Biochemist: How does a nanobody grip a surface where acidic, basic and aromatic side chains mingle across helices, strands and a loop? That is the problem on this NIPSNAP family protein from an unclassified Nocardia.

The target sequence: MITCVVEYVIDPAEIDAFERFGRRWMDLVDRHGGTHHGYFLPSEGASDKAIALFSFASLSAYEQYRALFGVDPDFIEADRIRDESGCVLRYERTFMRPMLPDRDIN

The starting nanobody, numbered sequentially rather than by an antibody scheme: EVQLVESGGGLVQAGGSLRLSCVASGIIISDDDMAWYRQPPGNERDWVATIYRDFILYADSVKGRFTVSRDNAKNTLYLQMNSLEPEDTATYYCWDQPNHIWGQGTLVTVSS

Here is the predicted structure of the unmutated complex.
Amino acid sequence: MITCVVEYVIDPAEIDAFERFGRRWMDLVDRHGGTHHGYFLPSEGASDKAIALFSFASLSAYEQYRALFGVDPDFIEADRIRDESGCVLRYERTFMRPMLPDRDIN
Amino acid sequence: EVQLVESGGGLVQAGGSLRLSCVASGIIISDDDMAWYRQPPGNERDWVATIYRDFILYADSVKGRFTVSRDNAKNTLYLQMNSLEPEDTATYYCWDQPNHIWGQGTLVTVSS
């Protein structure tokens, strides 16, 4: 299992657009072989930092998901939200090995 | 003003090699999330490879035969294609994800 960690520098004035982008992207990851762990938005501290975490069972699963960028209409539309609003000023993507707690089914 | 221009396509026999170039103008592509795609005649566009910084991924159909590289000083993305097969015949496109820019494509024809 690999986890994609995306660290964003966002424009705080465009937080509503960033949230719309993130909601679309969470759905896209879940529909295309991944598990999204959520977006983490500014609360206290820096107003321009956000983090997204999502995982794939294998690098091969990530490659299938990645293959849709730029060609799948839903990915294109989600990217349009980000690009037209300017809500993301830059990002950094890191792949990490997850060590996650077991979850109750409650 | 902002564009990606692919070059290096052509006719090659099976087993041969080609190197494609994608030169960016009007933008700086260093460290961008970039990719190569190809569209075989009469088919949909398929993903070939992705590069983001030092992280490179390949489609299974090209692993071990194709190599992506980037020369940030020349603002250029490369695709080295070795051991070409007729199934590799396609128009090859480069794509810059952050700016949503596609190149015009360069045709690669692999004859048997």

Structural biologist: Every structure and effect on binding here comes from computation, not experiment. The starting design, our initial baseline, has no reliable pose on the target.

Biochemist: What does H100Y do in the binder's CDR3?

Structural biologist: It ranks lower. Neither version docks convincingly, so contacts cannot say why.

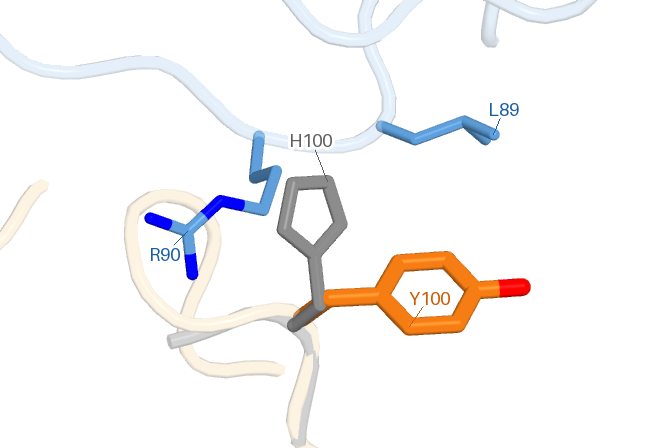
H100Y near target L89 and R90, with the old binder laid onto the new pose; close-ups show old side chains gray, new ones orange and target residues blue. These views use one predicted model apiece and draw its polar contacts as dashes; some don't hold up in repeat predictions, and the text doesn't count them.

Biochemist: And W95S, also in CDR3?

Structural biologist: Lower too. A large aromatic ring is gone, but the pose is still too uncertain to interpret.

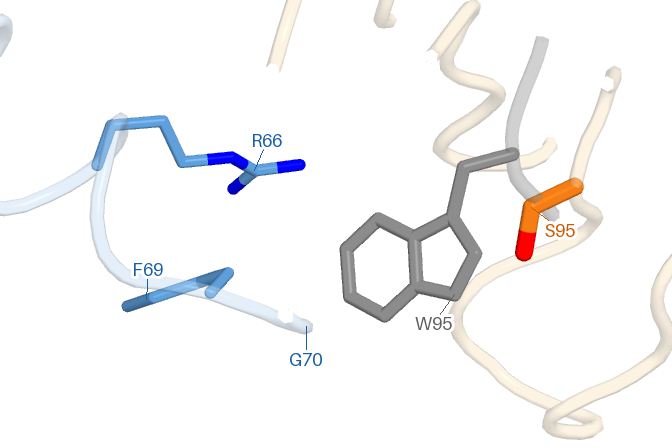
W95S with target R66, F69 and G70.

Biochemist: What about Y52S with L57D in CDR2?

Structural biologist: The pair ranks lower. The pose stays unresolved, and neither replacement can be blamed individually.

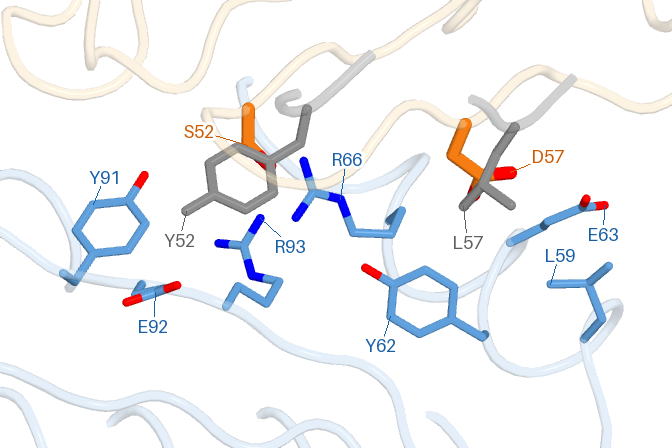
Y52S and L57D with target L59, Y62, E63, R66 and R93.

Biochemist: Q97A in CDR3?

Structural biologist: That candidate falls below the baseline, again without a trustworthy placement.

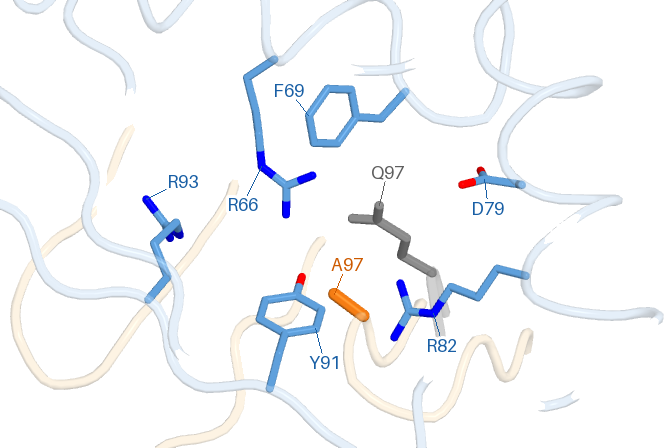
Q97A with target R66, F69, R82 and Y91.

Biochemist: How does T50E fare in CDR2?

Structural biologist: It ranks far higher and becomes the baseline. A credible pose appears, with E50 lying against target R66 and forming salt bridges to R66 and R93. A carboxylate that reaches farther than threonine plausibly helps settle the binder on these arginines.

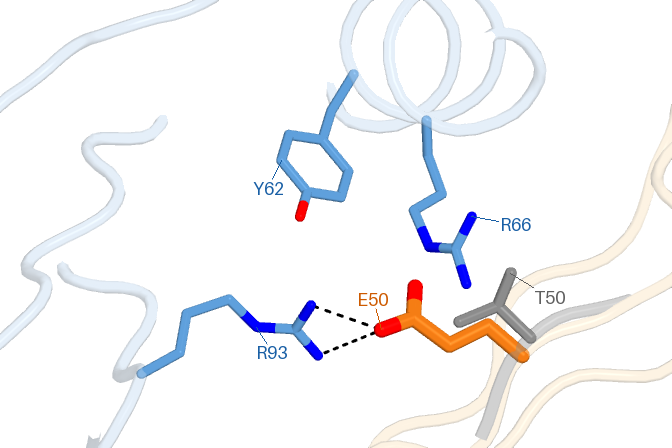
T50E with target Y62, R66 and R93.

Biochemist: L57M, further along CDR2?

Structural biologist: Its rank is about unchanged, so leucine stays. L57 rests on target L59, Y62 and E63; methionine trades L59 for R66, apparently an even exchange.

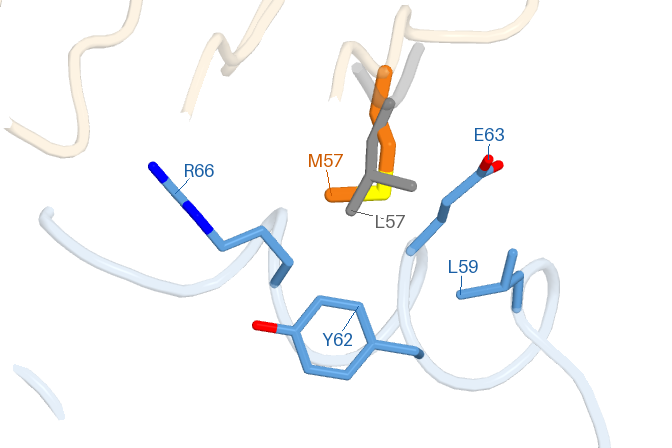
L57M with target L59, Y62, E63 and R66.

Biochemist: What if Y52F removes the tyrosine hydroxyl?

Structural biologist: The candidate ranks lower. Y52 packs against target R93 and hydrogen-bonds to its backbone, whereas phenylalanine cannot make that bond and shifts to E92. Binder D33 gains a salt bridge to R66, but binder Y37 loses its hydrogen bond there, and binder K63 its bridge to target E63. The hydroxyl may hold the loop in register.

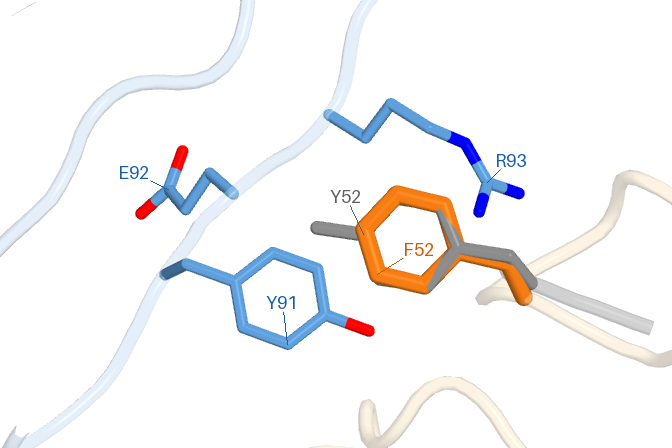
Y52F with target Y91, E92 and R93.

Biochemist: And Q97E?

Structural biologist: Far higher, making it the new baseline. Q97 hydrogen-bonds to target R66 and touches F69. Glutamate keeps F69, gives up that bond and makes a backbone hydrogen bond to R82, though it sits near the like-charged D79. Binder D33 now pairs with R66 and E50 hydrogen-bonds to Y62, while some other contacts lapse. Extra negative charge may suit the arginines, but these mixed changes do not fully explain so large a gain.

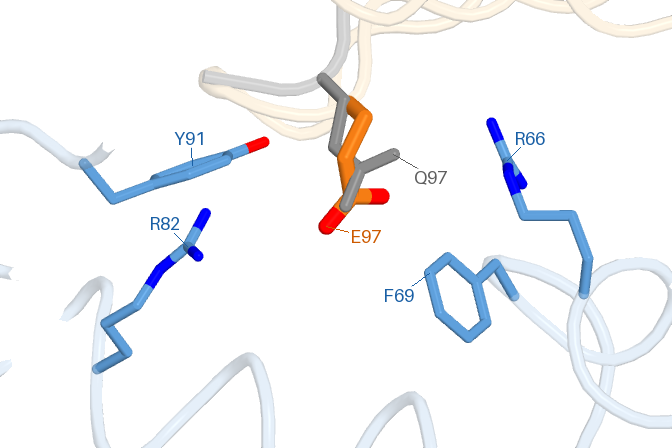
Q97E with target R66, F69, R82 and Y91.

Biochemist: How does L57M do on this baseline?

Structural biologist: Here it ranks lower. Methionine keeps leucine's contacts with target Y62 and E63 and adds L59, so the contacts leave the drop unexplained.

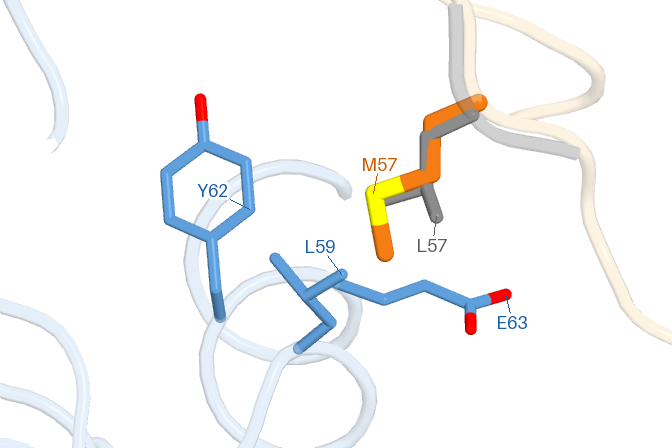
L57M with target L59, Y62 and E63.

Biochemist: What about Y52L?

Structural biologist: That ranks far lower. Leucine touches target R93 and F95 but cannot bond to the R93 backbone. Binder D33 loses its bridge to R66, and Y37's hydrogen bonds rearrange. Added packing by binder W47 does not seem to compensate.

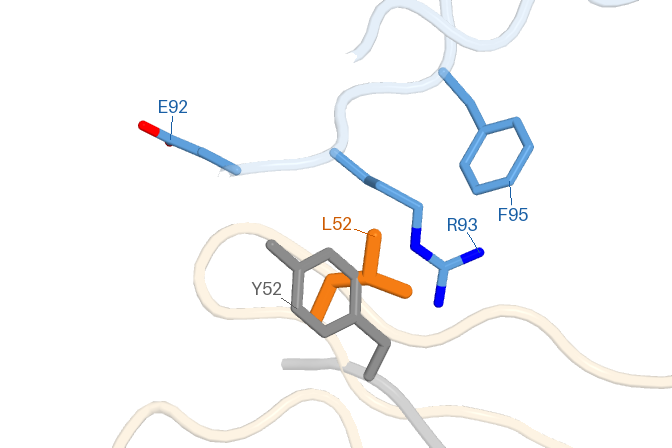
Y52L with target E92, R93 and F95.

Biochemist: E50N together with R53K, both in CDR2?

Structural biologist: Together they rank higher, and both carry forward. N50 still leans on target R66 but gives up glutamate's salt bridges and its hydrogen bond to Y62. K53 preserves arginine's bridge to target E92. Binder K63 pairs with target E63, binder W95 meets F69, and E97 is no longer close to D79. Neither replacement can take sole credit, but position 50 evidently need not be charged in this setting.

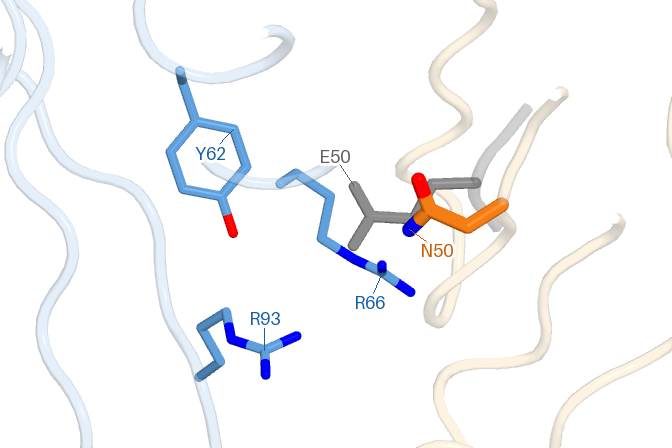
E50N with target Y62, R66 and R93.

Biochemist: F55H, in the same loop?

Structural biologist: It ranks level with the baseline and is not kept. F55 covers target L59 and F95; histidine holds only F95, and binder E97 slips off F69. A smaller, more polar ring seems tolerable.

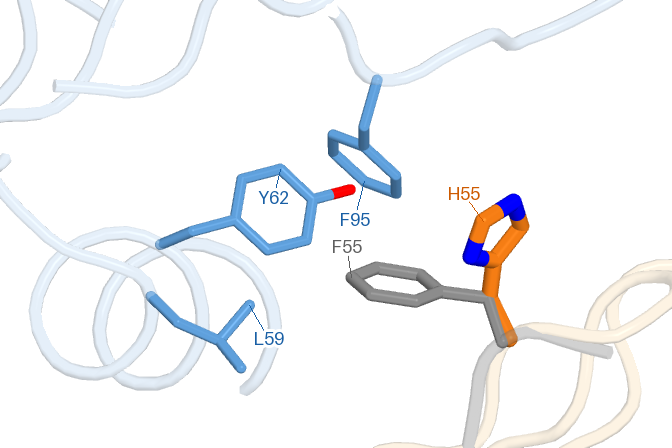
F55H with target L59, Y62 and F95.

Biochemist: And Y52F in this background?

Structural biologist: Now it ranks far lower. The ring packs more widely, on target Y62, R93 and F95, yet the backbone hydrogen bond is missing. Binder D33 and Y37 both lose their bonds to R66, although E97 gains a bridge to it. That again points to the hydroxyl.

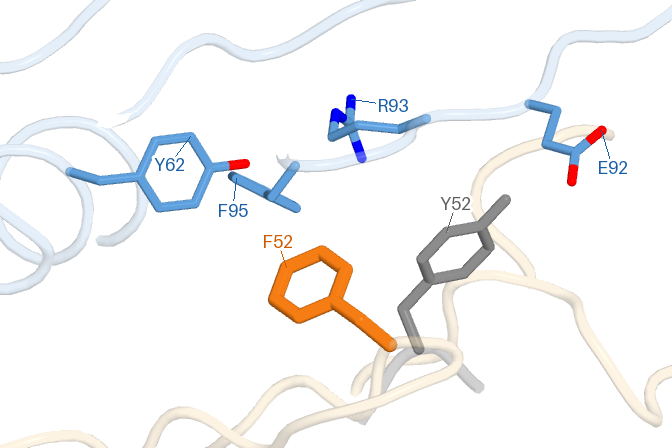
Y52F with target Y62, E92, R93 and F95.

Biochemist: What does L57E do?

Structural biologist: It drops far below the baseline. Glutamate loses leucine's contact with target L59 and brings its charge close to target E63, where repulsion is likely. Binder E97 also loses its F69 contact and a salt bridge it has formed with R93.

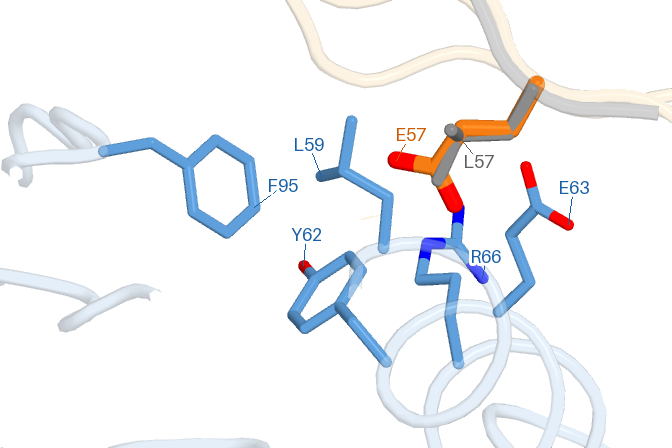
L57E with target L59, Y62, E63 and R66.

Biochemist: And removing that side chain with L57G?

Structural biologist: The rank hardly moves, and the baseline stands. Glycine only grazes target E63, but binder F55 reaches Y62 and the backbone of binder Y58 hydrogen-bonds to E63. Leucine's packing thus looks replaceable, which suggests glutamate's trouble is its charge.

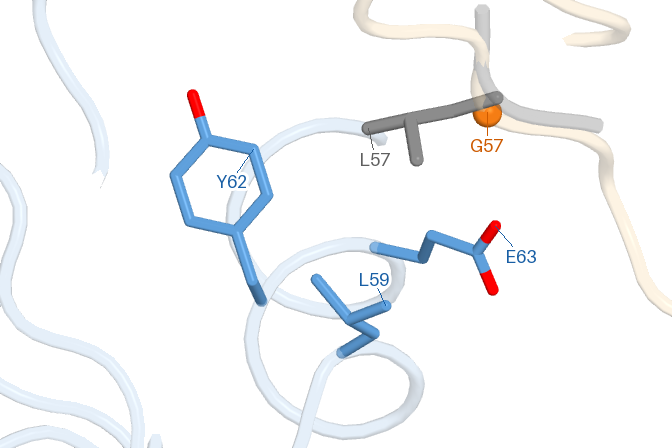
L57G with target L59, Y62 and E63.

Biochemist: Y52E with F55Y?

Structural biologist: Far lower, and the pose becomes unreliable. The original pair supplies the bond to target R93's backbone and packing on L59 and F95. Losing Y52 fits the earlier pattern, but F55Y may contribute.

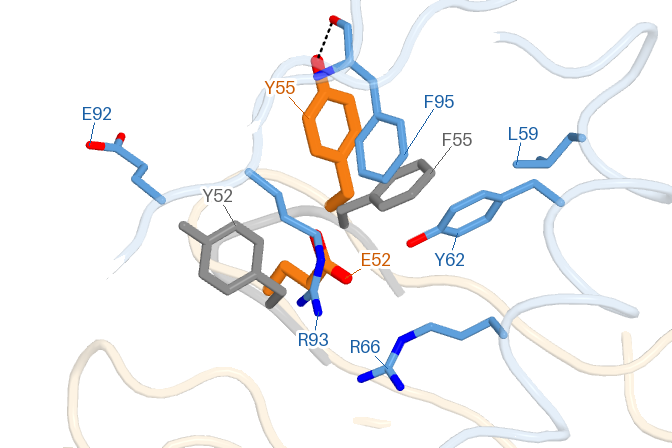
Y52E and F55Y with target L59, R93 and F95.

Biochemist: W95L with P98V in CDR3?

Structural biologist: This candidate ranks far lower, with no dependable pose. In the baseline, W95 lies on target F69 and G70, while P98 rests on Y91 and makes a backbone hydrogen bond to R82. Losing the broad ring, proline's rigidity or both could be responsible.

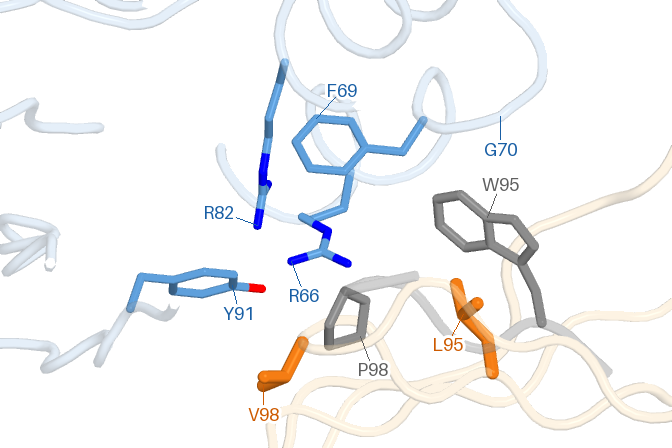
W95L and P98V with target F69, G70, R82 and Y91.

Biochemist: Which design comes out best overall?

Structural biologist: The one carrying T50N, R53K and Q97E relative to the start. It ranks far higher than the starting nanobody and has a confidently predicted interface.

Its sequence: EVQLVESGGGLVQAGGSLRLSCVASGIIISDDDMAWYRQPPGNERDWVANIYKDFILYADSVKGRFTVSRDNAKNTLYLQMNSLEPEDTATYYCWDEPNHIWGQGTLVTVSS

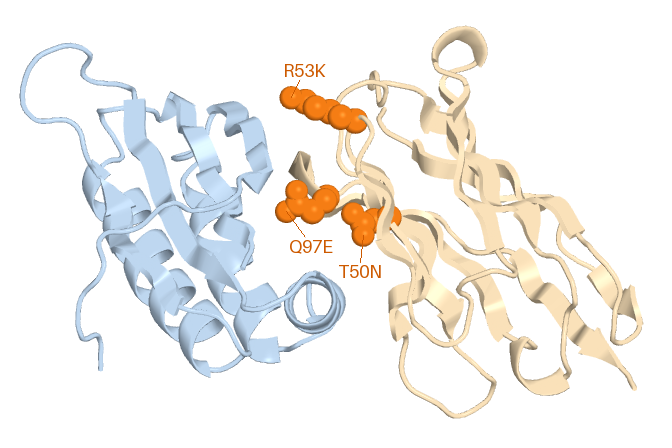
The final complex, target pale blue and binder pale orange, with side chains that differ from the start as orange spheres.

Biochemist: So what does this target want from a binder?

Structural biologist: The predictions favor acidic partners for its arginines: binder D33 bridges R66 and R93, and E97 bridges R93. They favor tyrosine at binder position 52, bonding to the R93 backbone. Position 50 accommodates glutamate or, alongside K53, asparagine, and either basic residue at 53 pairs with target E92.

Around that core, binder W95 and P98 pack on the target's F69–G70 loop and Y91 respectively, though their roles are not tested separately in this pose. Binder H100 hydrogen-bonds to D79, R82 and D83, and framework Y37, W47 and W102 add aromatic contacts. Positions 55 and 57 are more forgiving, tolerating histidine and glycine respectively.

The predictions argue against losing the hydroxyl at 52, placing an acid at 57 beside target E63, or replacing W95 and P98 together.